The target is MlaC, a phospholipid transport protein from Haemophilus influenzae: ETSPYVLMQQAADKLFSDIQANQSKIKQDPNYLRTIVRNDLLPYVNLEYAGSKVLGSYYKSTSAEQREKFFKTFGELIEQKYAQALTNYSNQKIQIESEKELGDNNFINIRVNIIQANGVAPILLYFKWRKGNKSGEWKVYDMVGAGVSMLEDTIKNWVGILNKQGIDTLITKMQQSASQPIIFNQ

The starting design is an 89-residue minibinder: SPLEEYKKEYSKLQYKYLKIYNILLWQDEPDKKELRELYKKIKKLRKKLEKAYEKVKKEGASESIKKDYEELMKKIRRMERRLERIFSQ

Predicted complex (target, then binder):
């Protein structure tokens, strides 16, 4: 069973290797970053766990068909958001913290530093990993940057939509956001 | 040195930018007041950097020092452009 530290390194190596190998395609069409994120990052993400936390208490009031559509759209949204963020990647080194003892823990946070040139302070990220109860596999369910948990922030911002308008409206809003093209912001 | 103080100021602004950006990654309708205040500070730092860069060039600074200024100016200009795009949405 592969540790989350090894998985974090494998995901990072695969992602950045594929970005570097496909720089021409990305320059011609930055939407190719979506393919890279889908292939290299999403397999390491626990969409059902993260998505179920987003639905929270509303989970029980949704149908299986609504949940299936929600999780699919959530994956597409994550794909769009991280592909858009990766347009800003410029071959920075990353540094994953030294592996710590896992023991019997099913949750671990792993610090990743993005190293910046010329003595500028590194960008600090934390990836939250959970070991699946059935699969025994470690997967990411949250990222924390600049003190902000993406999962917690998403829950807070979407609970109002779920409460007032329901899951179908939330899915529609997610689909609109997920369909946004990837563009360079340079 | 002035350059080290500019790097510290940049890092503080970058932290605020990343905090707001991480919030905005999942929201489509940002609070523009905080973004405008950040944008104003970023523009102010960019102008300070450009002025300082011209001064060190005139004073015959080493290529290493000039390159450090240029790289920091690239970073702040990139951040400025990203904020401009958010305002245009």
């Amino acid at each position: 069973e592969t540790s989350p530290y090894v998985l974090m390194q494998q995901a990072a190596d695969k992602l950045f290797s594929d970005i570097q190998a496909n720089q021409s395609k990305i320059k011609q069409d930055p939407n190719y970053l979506r393919t890279i994120v889908r292939n290299d990052l999403l397999p390491y993400v626990n969409l059902e766990y993260a998505g179920s936390k987003v639905l929270g208490s509303y989970y029980k009031s949704t149908s299986a068909e609504q949940r299936e559509k929600f999780f699919k759209t959530f994956g597409e949204l994550i794909e769009q958001k991280y592909a858009q963020a990766l347009t800003n990647y410029s071959n920075q080194k990353i540094q994953i913290e030294s592996e710590k003892e896992l023991g019997d823990n099913n949750f671990i946070n792993i610090r990743v530093n993005i190293i910046q040139a010329n003595g500028v302070a590194p960008i600090l990220l934390y990836f939250k990993w959970r070991k699946g109860n059935k699969s025994g596999e470690w997967k990411v369910y949250d990222m924390v940057g600049a003190g902000v948990s993406m999962l917690e922030d998403t829950i807070k911002n979407w609970v109002g939509i779920l409460n007032k308008q329901g899951i179908d409206t939330l899915i529609t809003k997610m689909q609109q956001s997920a369909s946004q093209p990837i563009i360079f912001n340079q | 040195s002035p350059l080290e103080e500019y790097k510290k100021e940049y890092s503080k602004l970058q932290y605020k930018y990343l905090k707001i950006y991480n919030i905005l990654l999942w929201q489509d309708e940002p609070d523009k007041k905080e973004l405008r205040e950040l944008y104003k500070k970023i523009k102010k730092l960019r102008k300070k950097l450009e002025k300082a860069y011209e001064k060190v060039k005139k004073e015959g600074a080493s290529e290493s020092i000039k390159k450090d200024y240029e790289e920091l100016m690239k970073k702040i200009r990139r951040m400025e452009r990203r904020l401009e795009r958010i305002f245009s949405q």

The binder meets the target mainly through helices 1 and 3. Helix 1 runs from the target loop holding N118 and V120, past strand residue I123 and the G145 to V148 loop, to a helical patch around L77, K81 and M150. Helix 3 reaches target N118, N88 and the C-terminal tail.

All structures and binding effects here are computed, not measured. Each mutant is made from the best binder so far, called the parent, and compared with it.

Problem: Is the mutant with E to I at position 71 predicted to bind more tightly than the starting design?

Solution: Yes, it is predicted to bind more tightly, and it becomes the parent. Both side chains rest against target N118 from helix 3. Binder D68 gains a hydrogen bond to N118, while binder K7 stops packing there. An uncharged side chain may sit more comfortably against this loop, since a carboxylate is costly to shield from water.

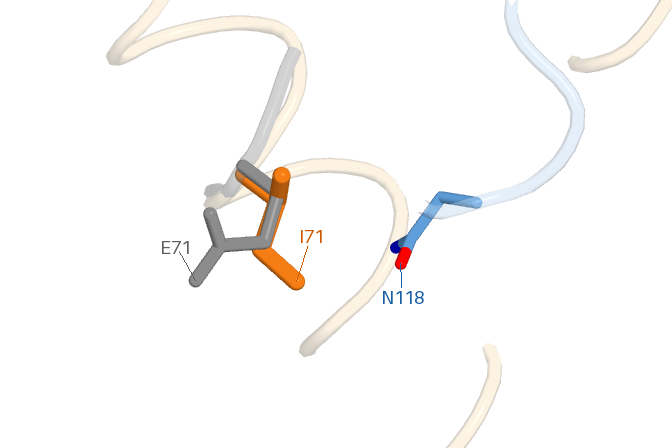
E to I at position 71 beside target N118, with the old side chain gray, the new one orange and the target residue blue. Here and below, any dashes link polar atoms that lie close in one sampled model; the text goes by what most predictions agree on, which may be fewer bonds.

Problem: Would you expect R to K at position 85 to loosen the binder's hold?

Solution: Yes, the modelled hold probably loosens, so the parent stays. The helix 3 arginine lies against target N185 and Q186 and hydrogen bonds to the Q186 backbone. The shorter lysine bonds to the target's F184 backbone instead and gives up that packing, which may explain the likely loss in this parent.

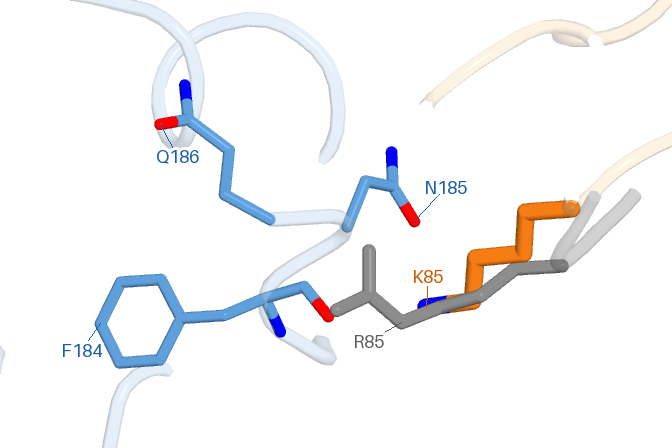
R to K at position 85, with target F184, N185 and Q186.

Problem: Do W to Q at position 26, D to T at position 68 and R to I at position 78 together improve predicted binding?

Solution: No, the prediction is a large regression, and none is kept. In the parent, W26 nestles among target L77, I78, K81 and W158, binder D68 hydrogen bonds to target N118, and binder R78 only grazes target T87 and N88. The mutant cannot be placed reliably on the target. Removing a big aromatic ring from a largely hydrophobic patch is a plausible cause, but no replacement is tested alone.

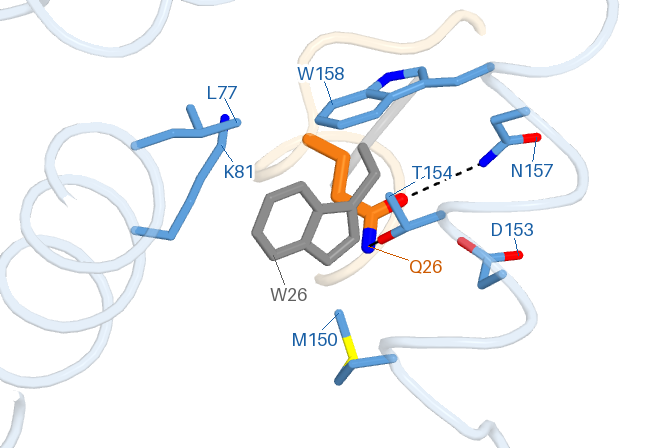
W to Q at position 26, with target residues including L77, K81, M150 and W158.

Problem: How does S to A at position 11 affect the computed favourability of binding?

Solution: Computed favourability goes down, and serine stays. This helix 1 residue hydrogen bonds to the backbone of target A121. Alanine has no hydroxyl to offer, which may be the reason, though the mutant's binding mode is too uncertain to inspect.

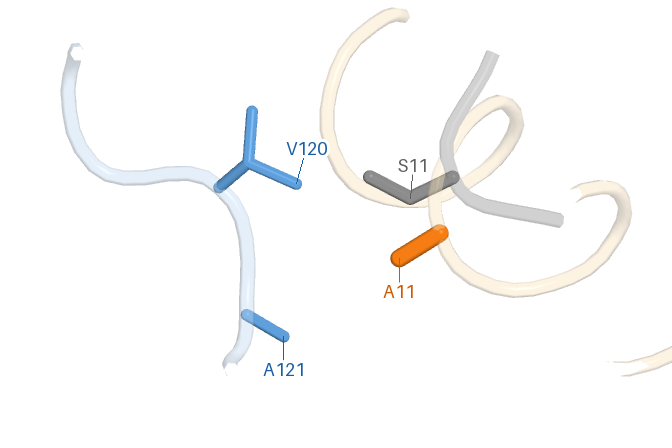
S to A at position 11, with target V120 and A121.

Problem: Might N to S at position 22 make this a weaker binder in the model?

Solution: Yes, it is predicted to be weaker and is set aside. From helix 1, asparagine hydrogen bonds to the backbone of target G145 and touches target V148 and M150. Serine keeps only the M150 contact, suggesting that it is too small for the space.

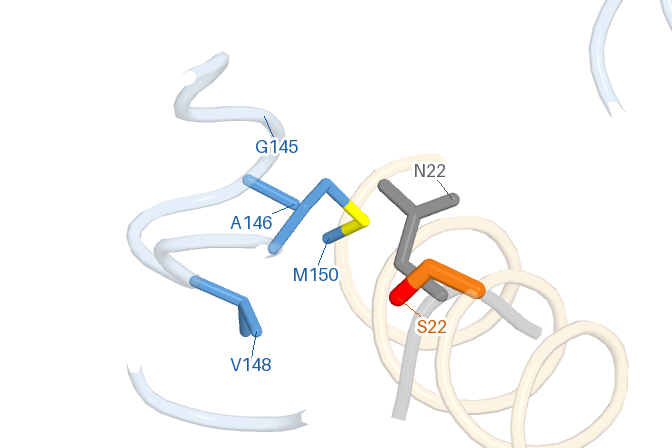
N to S at position 22, with target G145, A146, V148 and M150.

Problem: Does Q to T at position 14 give tighter predicted binding than the parent?

Solution: No, predicted binding is far less tight, and glutamine stays. It reaches from helix 1 to hydrogen bond with target Q116 and lean on target I123. No dependable complex emerges with threonine. It is probably too short to make these contacts, and its branched shape also suits helices less well.

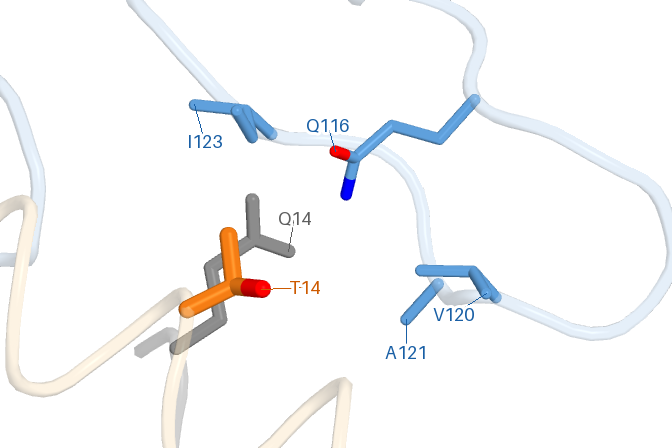
Q to T at position 14, with target Q116, V120, A121 and I123.

Problem: Would you expect N to L at position 22 to loosen the hold?

Solution: No, the predicted hold tightens greatly, and this mutant becomes the parent. Leucine gives up the hydrogen bond to target G145 but packs against that residue and M143, as well as V148 and M150. Binder L18 also shifts from target I123 to G145 and A146. Together with the serine result, this suggests that filling a hollow lined by methionine and valine matters more than keeping the polar bond.

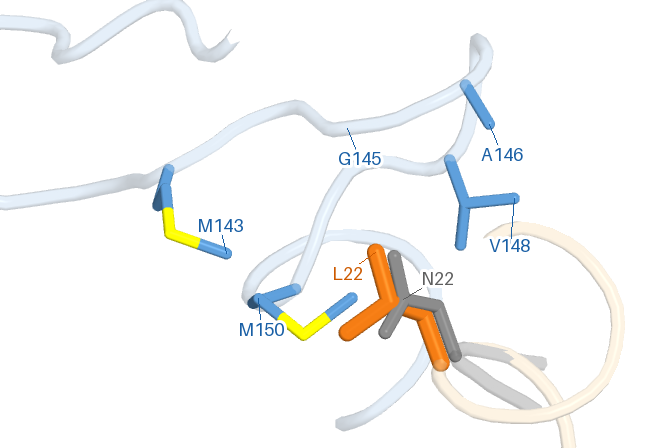
N to L at position 22, with target M143, G145, A146, V148 and M150.

Problem: Does Y to E at position 15 improve modelled binding?

Solution: No, modelled binding is about the same, so the parent stands. The helix 1 tyrosine lies against target A146, which glutamate hardly reaches. That contact seems to contribute little here.

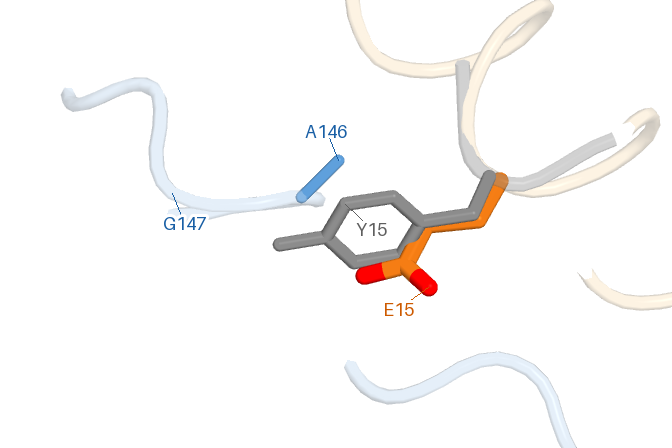
Y to E at position 15, with target A146 and G147.

Problem: How is the predicted favourability of binding affected by R to Q at position 78?

Solution: It is essentially unaffected in the prediction, and the replacement is not kept. Arginine on helix 3 only brushes target S90 and Q186, and glutamine only brushes S90, as befits a position at the rim of the interface.

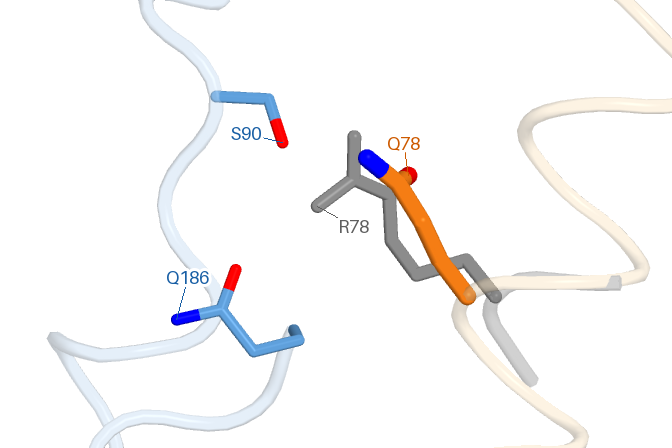
R to Q at position 78, with target S90 and Q186.

Problem: Could you tell me whether K to I at position 19 is expected to weaken the binder?

Solution: Yes, it is expected to be far weaker, so lysine stays. Lysine touches target A146, whereas isoleucine touches G145 and V148 as well. However, its helix 1 neighbour L18 loses target G145 and A146, and binder Q14 loses target I123. The branched side chain may change how the helix sits, so that a local gain costs packing elsewhere.

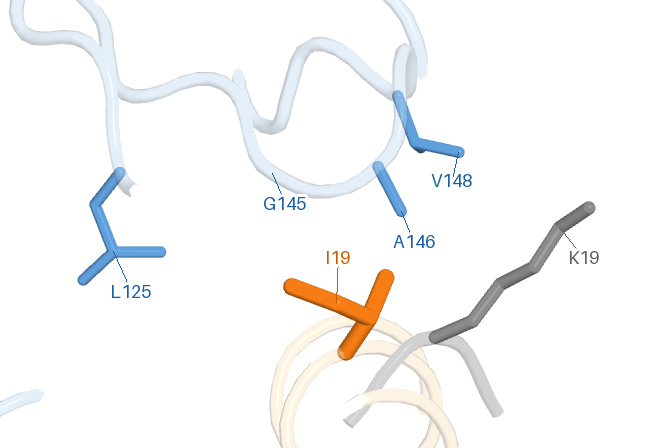
K to I at position 19, with target L125, G145, A146 and V148.

Problem: Now that the parent carries L22, does R to K at position 85 tighten predicted binding?

Solution: No, it is predicted to bind about as tightly, and the parent is unchanged. Both side chains hydrogen bond to the backbone of target F184 and touch N185, and lysine adds target I183. This time lysine preserves the arginine's contacts, which may be why the earlier probable penalty does not recur.

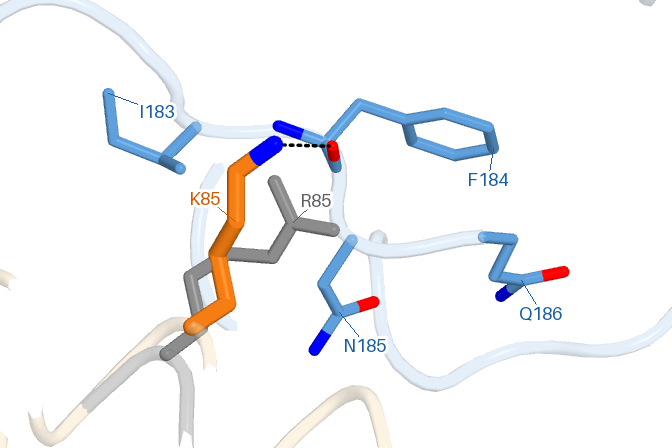
R to K at position 85, with target I183, F184, N185 and Q186.

Problem: Would you expect K to M at position 75, R to K at position 78 and R to K at position 85 together to loosen the hold?

Solution: No, the computed hold tightens, and all three pass into the new parent. M75 keeps the lysine's contact with target V120 and adds target Q116, while binder K7 also gains V120. Binder K78 remains at the rim. Binder K85 rests on target F184 and N185 without the backbone hydrogen bond. Methionine's nonpolar packing is a tempting explanation, since the position 85 replacement alone is neutral in the same parent, but M75 is never isolated and the credit belongs to the combination.

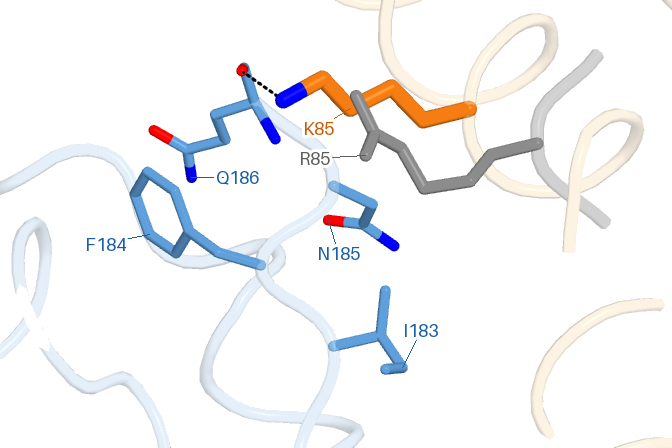
R to K at position 85 in the triple mutant, with target I183, F184, N185 and Q186.

Problem: Does Q to S at position 14 represent an improvement in predicted binding?

Solution: No, it is a predicted regression and is dropped. Serine scarcely reaches target Q116, losing both the hydrogen bond there and the packing on target I123. As with threonine, a short polar side chain appears unable to span the gap.

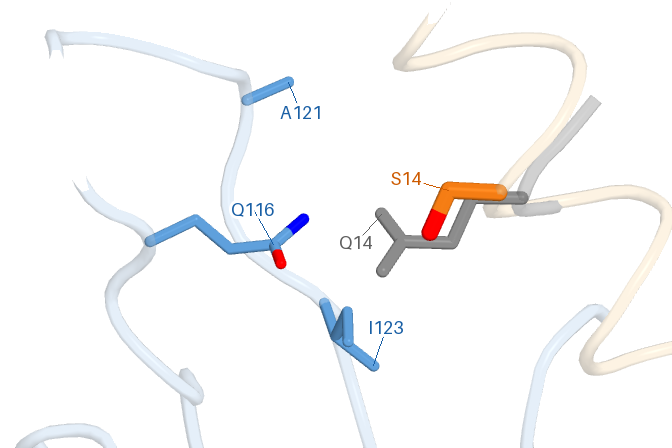
Q to S at position 14, with target Q116, A121 and I123.

Problem: What does Q to Y at position 14 do to the modelled favourability of binding?

Solution: Modelled favourability falls, and glutamine again stays. Tyrosine keeps contact with target I123 but makes no hydrogen bond to Q116, and binder D68 loses its bond to target N118. Size alone is apparently not enough: glutamine seems to combine the necessary reach with a well-placed amide.

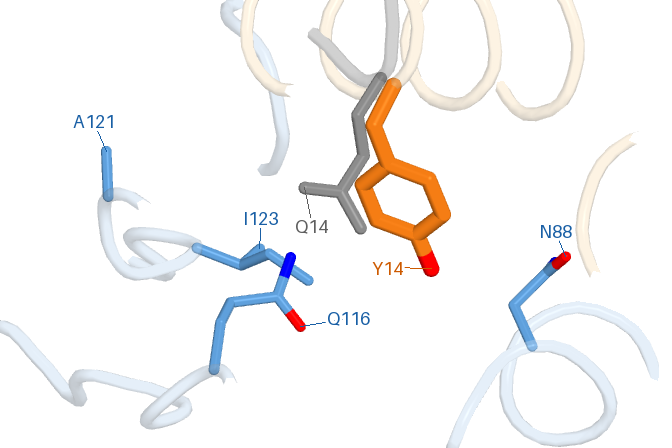
Q to Y at position 14, with target N88, Q116, A121 and I123.

Problem: Might I to K at position 71 make for a weaker predicted binder?

Solution: Yes, it is predicted to be weaker, so isoleucine remains. Lysine still touches target N118, so the local contact does not explain the result. Elsewhere, binder K7 leaves target V120, and binder Y15 and Y17 lose hydrogen bonds to target A146 and N88, respectively. With both glutamate and lysine faring worse than isoleucine, the position seems to prefer a nonpolar side chain to either charge.

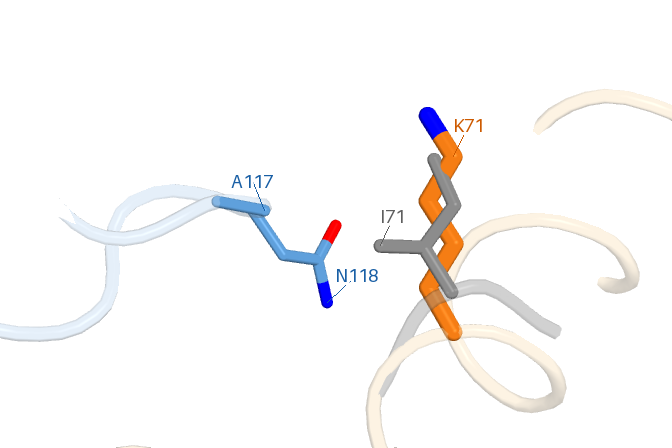
I to K at position 71, with target A117 and N118.

Problem: Is the mutant with Y to I at position 21 predicted to bind more tightly than the parent?

Solution: No, it is predicted to bind slightly less tightly and is not kept. The helix 1 tyrosine hydrogen bonds to the backbone of target Q84 and lies against A85. Isoleucine makes no lasting contact, and binder Y17 loses its grip on target N88. The small penalty suggests that these contacts play a supporting role.

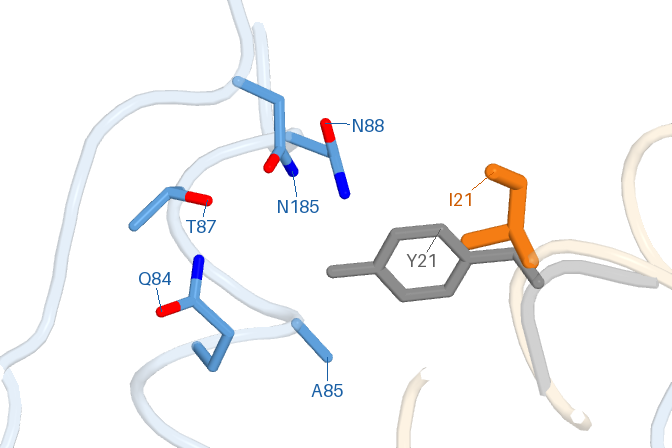
Y to I at position 21, with target Q84, A85, T87, N88 and N185.

The best design overall carries N to L at position 22, E to I at position 71, K to M at position 75, and R to K at positions 78 and 85. It is predicted to bind far better than the start, with a confidently modelled interface.

Its sequence is: SPLEEYKKEYSKLQYKYLKIYLILLWQDEPDKKELRELYKKIKKLRKKLEKAYEKVKKEGASESIKKDYEILMKMIRKMERRLEKIFSQ

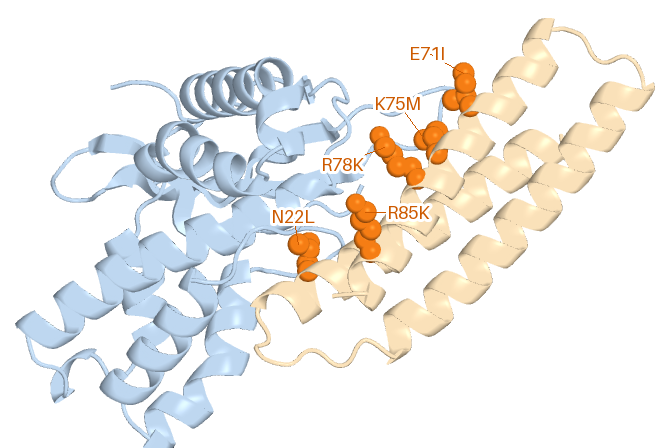
The final complex, with the target pale blue, the binder pale orange and the side chains that differ from the start as orange spheres.

On helix 1, the predictions favor a hydrophobic side chain such as leucine at position 22, filling the space by target G145 and V148. They favor glutamine at position 14 to reach target Q116 and I123, serine over alanine at position 11, lysine over isoleucine at position 19 and, mildly, tyrosine at position 21. Binder W26 looks worth keeping against target L77, M150 and W158, although it is only changed in combination.

On helix 3, the predictions favor isoleucine at position 71 beside target N118 and, less certainly, methionine at position 75 against target Q116 and V120. Binder positions 15 and 78 tolerate the single replacements tried, and position 85 accepts lysine depending on the parent. The models argue against shrinking position 22, charging position 71, trading Q14 for a shorter or aromatic residue, and adding local packing at the expense of a neighbour's contacts.